The target, an acylphosphatase-like domain-containing protein from a marine metagenome (possibly one domain of it): MSKITRFVVKGHVQGVGFRWATREQALQRGLCGWVQNCSDGSVEVLAKGAENTLSSFKTWLWQGPSGSRVSEIHVTLKEEESVADTFYIR

The starting binder, a nanobody: QVQLQESGGGLVQSGGSLRLSCAASRNISSLVLVGWYRQAPGNQRELVASITRFGETDYVDSVKGRFTISRDIAENTVYLQMNSLNPEDTAVYYCKGREPIRGILYGYWGKGTQVTVSS

The site includes the target's helical residues L27, Q28, R29, N52 and S56 and loop residues M1, G30, A50, D85 and T86. The nanobody's CDR1 lies against target Q28, CDR2 spans the region from target Q28 and R29 to N52 and S56, and CDR3 reaches target L27, G30, D85 and T86. Numbering is sequential along each chain, without an antibody scheme, and residues belong to the binder unless assigned to the target. However plausible, all structures and binding effects described here are computed predictions, not measurements. Each variant is made from, and compared with, the parent sequence, meaning the best design up to that point.

L to Y at position 33 (CDR1), with T to F at position 52 (CDR2), gives a much poorer predicted binder. L33 only grazes target G30, as T52 does target R29 and T53, but the variant cannot be placed reliably on the target. There may be too little room for one or both rings.

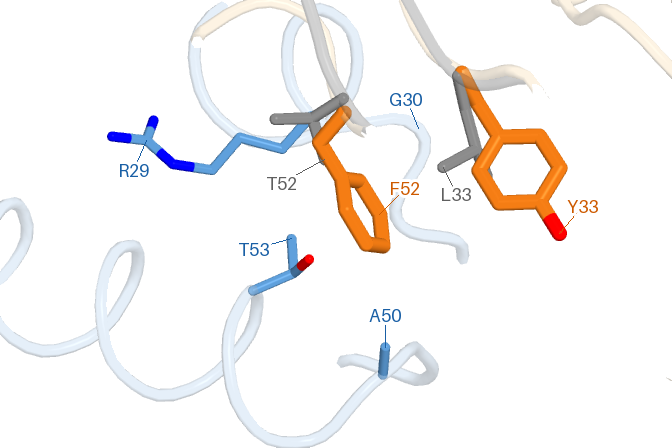
Y33 and F52 overlaid on the parent pose near target R29, G30, A50 and T53, with old side chains gray, new ones orange and target residues blue. Here and below, any dashes link polar atoms that lie close in one sampled model; the text follows the consensus of the predictions, so the two can differ.

P to V at position 100 (CDR3) improves predicted binding, and this variant becomes the parent sequence. Both residues rest against target L27, so that contact alone does not explain the gain. Valine may preserve the hydrophobic pairing while freeing the loop from proline's backbone constraint.

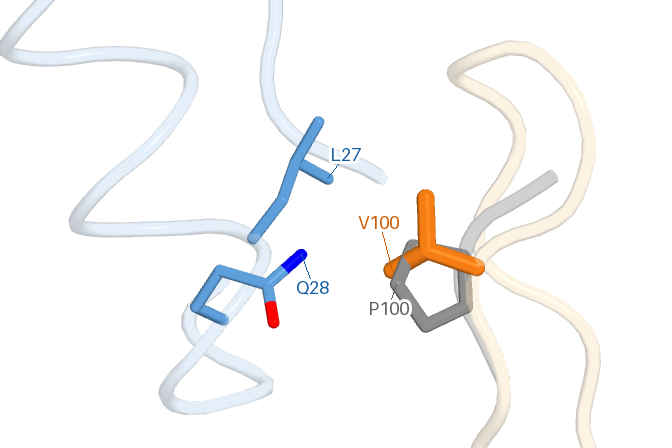
P to V at position 100, with target L27 and Q28.

With R to T at position 98 (CDR3), predicted binding is greatly reduced. R98 forms a salt bridge with target D85, which a short, neutral threonine cannot reproduce, and no dependable binding mode emerges.

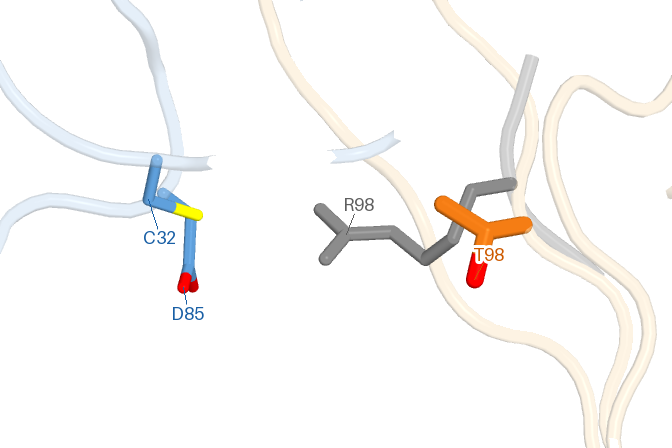
R to T at position 98, with target C32 and D85.

R to N at position 98 yields a far poorer predicted binder. The modelled complex is again uncertain. Asparagine can donate hydrogen bonds, so the result suggests that polarity is insufficient opposite target D85 without arginine's charge or reach.

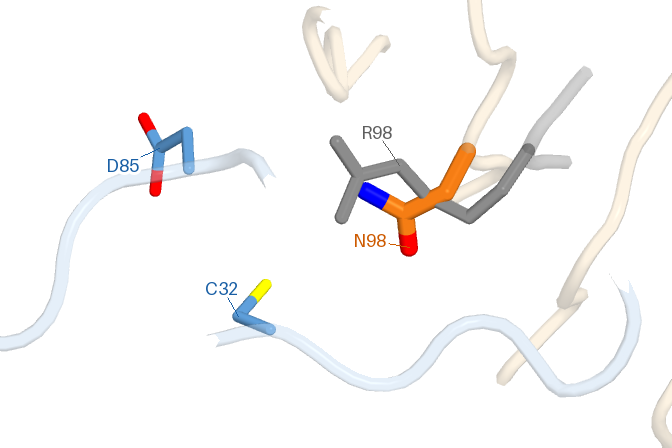
R to N at position 98, beside target C32 and D85.

Combining S to R at position 50 (CDR2) with L to I at position 105 (CDR3) sharply reduces predicted binding. In the parent sequence, S50 brushes target A50 and L105 lies against target G30 and T86, whereas the variant has no reliable placement. Arginine may crowd the interface, or isoleucine's branching near the backbone may fit badly.

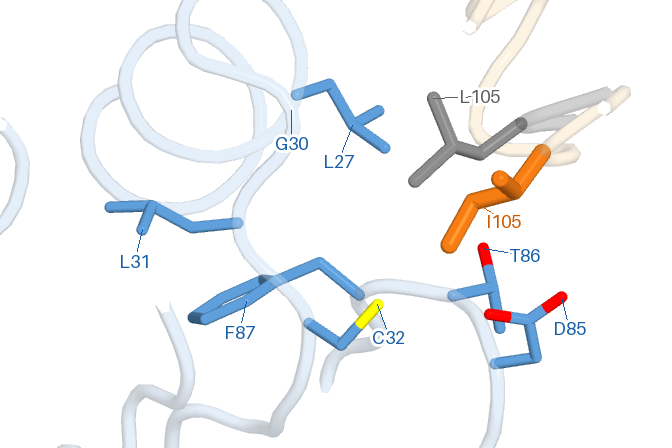
L to I at position 105, overlaid on the parent pose near target L27, G30, D85 and T86.

The variant with N in place of L at position 33 is a much poorer predicted binder. L33 sits against target G30 in the parent sequence, and with asparagine the complex is poorly defined. Glycine leaves the target backbone exposed, and a nonpolar side chain probably covers it better than an amide that must shed water.

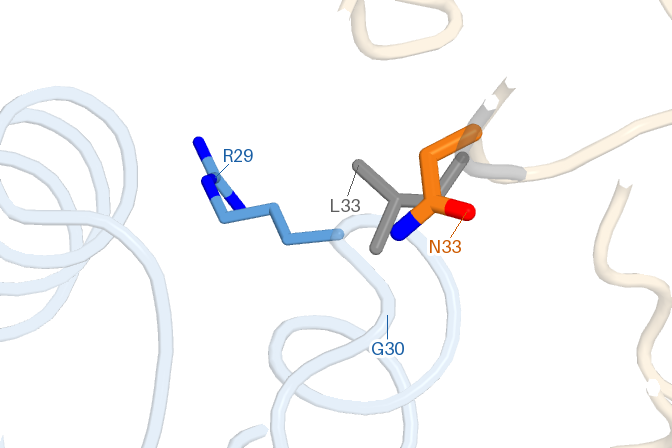
L to N at position 33, with target R29 and G30.

L to Q at position 33 together with V to A at position 100 greatly reduces predicted binding. Packing against target G30 and L27 gives way to faint contacts, Q33 with target R29 and A100 with target L27. E56 gains a salt bridge to target R29 and packing with target S56, while the G103 backbone hydrogen bond moves from target R23 to T86. These gains apparently cannot offset the lost hydrophobic packing.

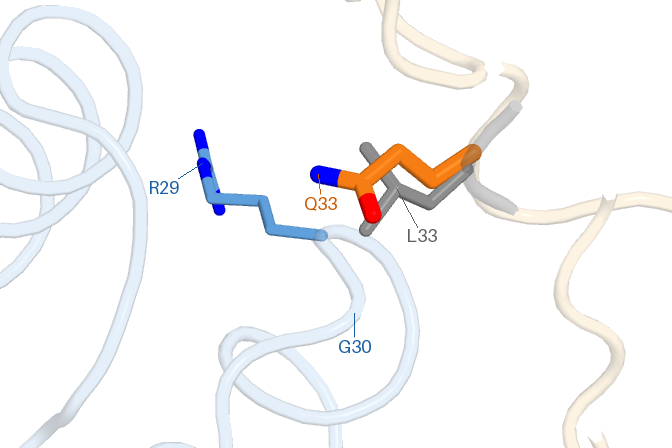
L to Q at position 33, beside target R29 and G30.

L to F at position 33 and R to F at position 98 produce a far poorer predicted binder, with no trustworthy pose. Phenylalanine cannot form the salt bridge to target D85 and may be too bulky against target G30. Either change could account for the result.

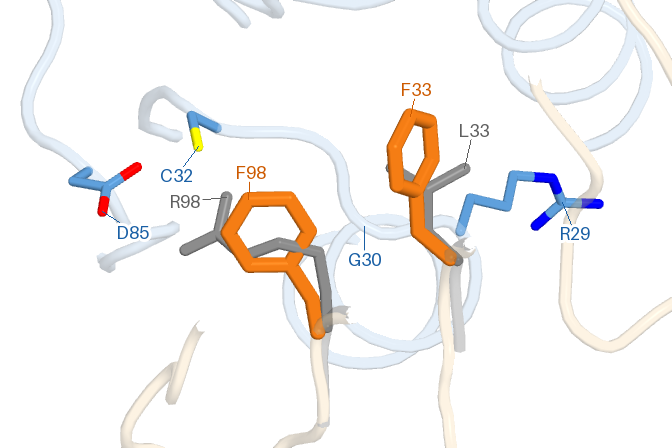
F33 and F98 overlaid on the parent pose, with target R29, G30, C32 and D85.

G to Y at position 103 and I to Q at position 104, both in CDR3, give a better predicted binder, and both are carried forward. G103 offers a backbone hydrogen bond to target R23, whereas Y103 lies against target R23 and L27, whose aliphatic portions suit an aromatic ring. I104 has no consistent contact, and Q104 just reaches target T86. Elsewhere, V60 gains packing with target M1, and L105 a backbone hydrogen bond to target T86. Tyrosine looks the likelier contributor, but its effect is not isolated.

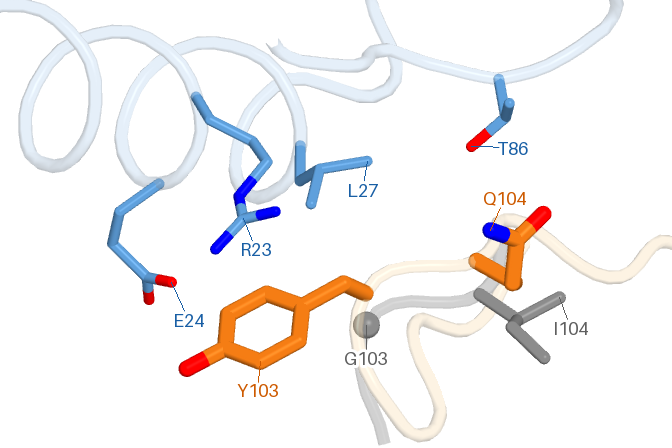
G to Y at position 103 and I to Q at position 104, with target R23, E24, L27 and T86.

After S to D at position 50 and Y to A at position 103, predicted binding is much reduced. D50, like serine, only skims target A50, but may bring a poorly compensated charge into the interface. A103 retains little of the ring's contact with target R23 and L27. Hydrogen bonds from D58 to target T53 and from the L105 backbone to target T86 also disappear.

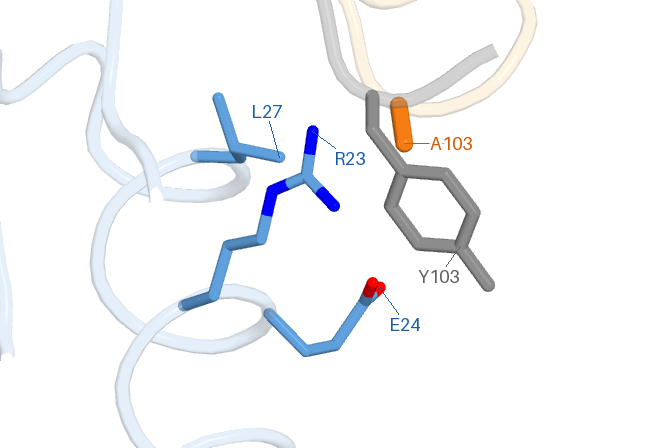
Y to A at position 103, with target R23, E24 and L27.

Pairing L to H at position 33 with T to S at position 57 (CDR2) strongly reduces predicted binding. H33 makes only glancing contact with target R29 and G30, while S57 keeps the backbone hydrogen bond to target N52. This points toward the loss of leucine's packing, though threonine's methyl group could also matter.

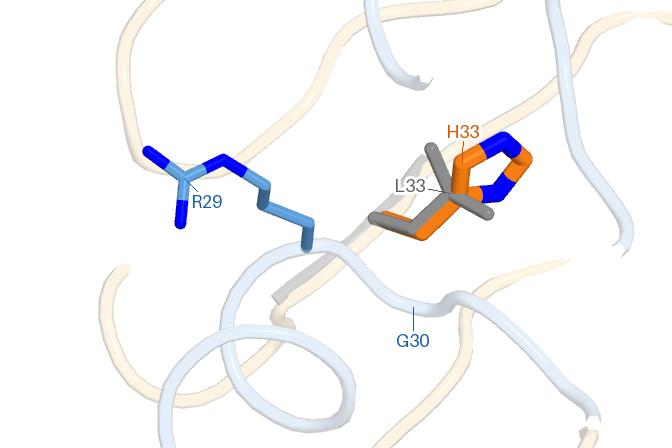
L to H at position 33, near target R29 and G30.

F to L at position 54 (CDR2) makes a poorer predicted binder. F54 covers target Q28 and R29, whereas leucine scarcely reaches the latter. D58 also loses its hydrogen bonds to target T53, suggesting that the change affects how the rest of CDR2 sits.

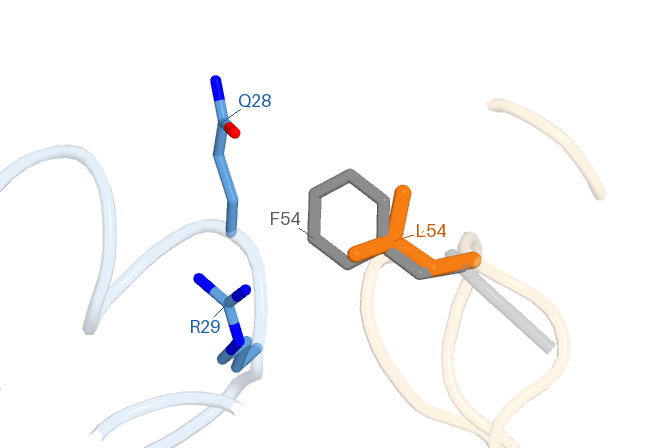
F to L at position 54, with target Q28 and R29.

With F to P at position 54 and E to D at position 56, both in CDR2, predicted binding is improved, and the variant becomes the parent sequence. P54 packs against target R29 but no longer against target Q28. D56 keeps the hydrogen bond to target S56 and adds a salt bridge to target R29 and packing with target T53. V32 and T52 gain contacts with target L27 and R29, respectively. The Y103 backbone now bonds to target T86, which L105 releases, and V60 leaves target M1. Proline may shape the loop so that the shorter acid sits well, although the two effects cannot be separated.

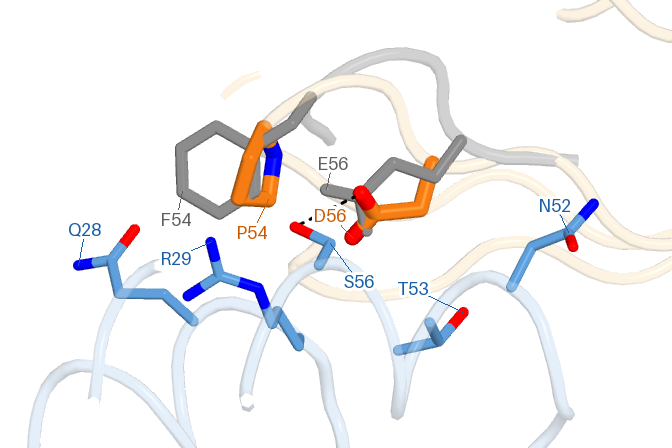
F to P at position 54 and E to D at position 56, with target Q28, R29, T53 and S56.

R to T at position 53 (CDR2) plus Y to G at position 103 gives a much poorer predicted binder. R53 both packs against and hydrogen bonds to target Q28, which threonine hardly reaches. G103 recovers its backbone bond to target R23, but lacks tyrosine's packing and its bond to target T86. Both changes remove contact surface, and both may contribute.

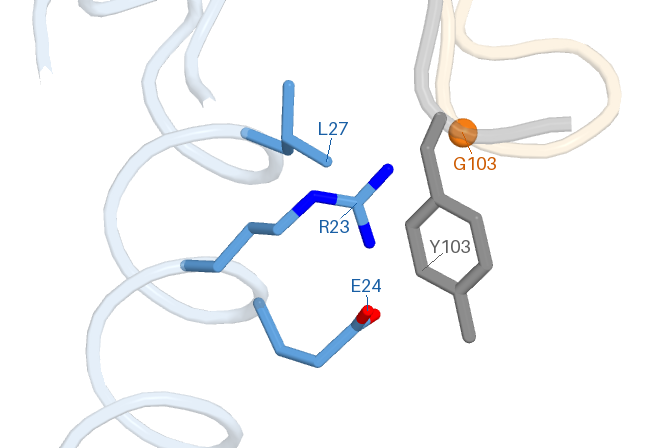
Y to G at position 103, beside target R23, E24 and L27.

For D to N at position 56 with Y to R at position 103, predicted binding is greatly reduced, and the binder's placement becomes uncertain. Asparagine removes the charge that pairs with target R29, while arginine replaces the ring on target R23 and L27 with a charge that target R23 may repel.

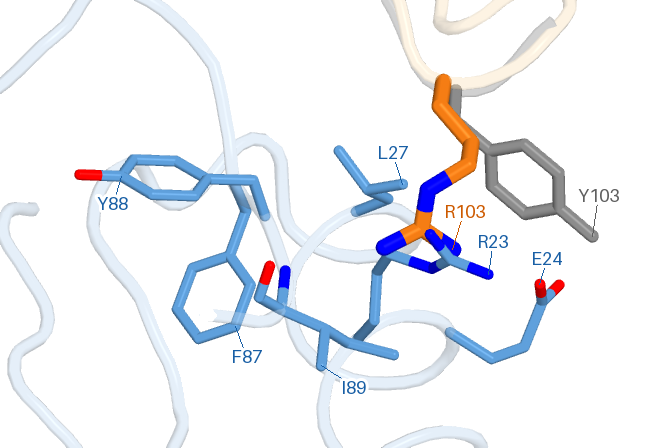
Y to R at position 103, overlaid on the parent pose near target R23, E24, L27 and F87.

S to N at position 50 and D to S at position 58 (CDR2) result in a far poorer predicted binder. Position 50 trades a marginal contact with target M1 for one with target A50. D58 packs against target A50 and N52 and hydrogen bonds to the target backbone at E51, N52 and T53, and to the side chain of target T53. This resembles an acid capping the start of a helix. S58 keeps only faint contacts, which plausibly explains much of the loss.

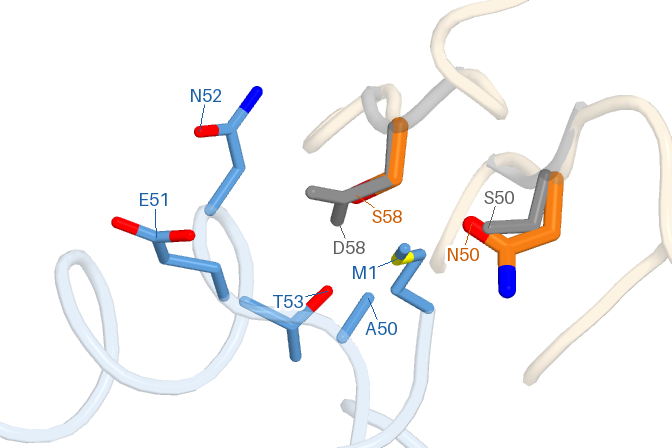
S to N at position 50 and D to S at position 58, with target M1, A50, E51, N52 and T53.

R to Y at position 98 reduces predicted binding by a wide margin. No convincing complex is found, and tyrosine, although long and able to hydrogen bond, appears no substitute for a positive charge opposite target D85.

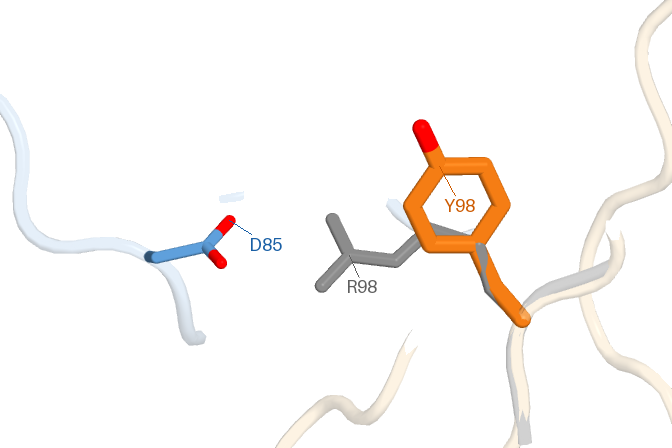
R to Y at position 98, overlaid on the parent pose near target D85.

D to R at position 56 leaves a much poorer predicted binder, without a well-defined pose. Aspartate engages target R29, T53 and S56, and a long cation in its place probably repels the first and crowds the other two.

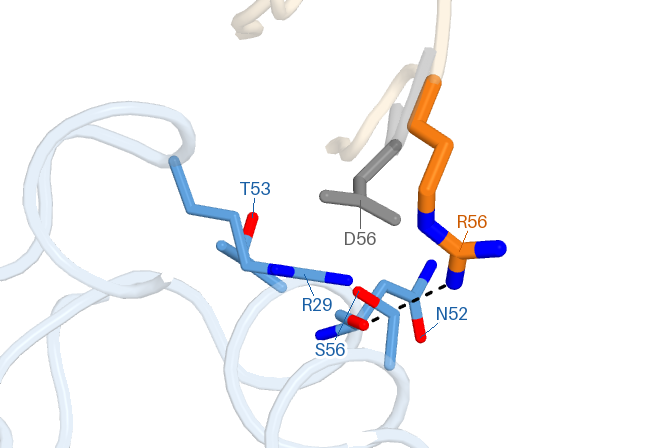
D to R at position 56, with target R29, N52, T53 and S56.

The best design carries P54, D56, V100, Y103 and Q104 and is a far better predicted binder than the starting nanobody, with a confidently modelled interface. Its sequence is: QVQLQESGGGLVQSGGSLRLSCAASRNISSLVLVGWYRQAPGNQRELVASITRPGDTDYVDSVKGRFTISRDIAENTVYLQMNSLNPEDTAVYYCKGREVIRYQLYGYWGKGTQVTVSS

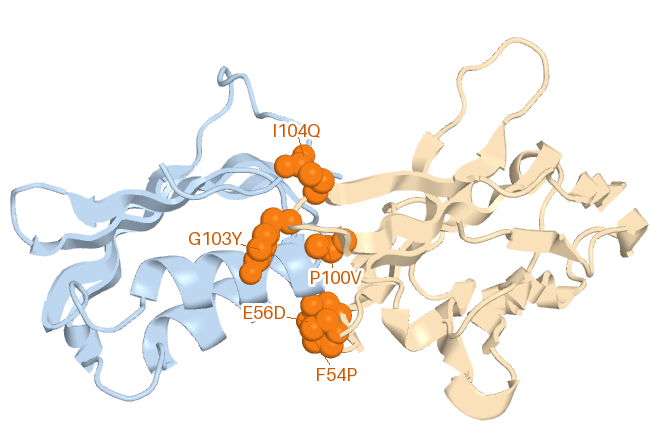
The final complex, with the target pale blue, the binder pale orange and side chains that differ from the start as orange spheres.

The predictions favor a binder with three charged anchors: R98 opposite target D85, D56 between target R29 and S56, and D58 against the target backbone from E51 to T53. They also favor nonpolar cover for target L27 and G30, supplied by V32, L33, V100 and L105, with the Y103 ring across target R23 and L27. The long, polar R53 serves target Q28, and proline at position 54, in company with D56, suits target R29. Support is most direct for R98, L33, D56 and V100, each tested by a single change, while most other preferences rest on paired changes or modelled contacts alone. The predictions disfavor neutral residues at position 98, polar or aromatic residues at 33, a positive charge at 56 and leucine at 54. With less certainty, they also argue against enlarging S50 or shortening the side chains at positions 53, 58 and 103.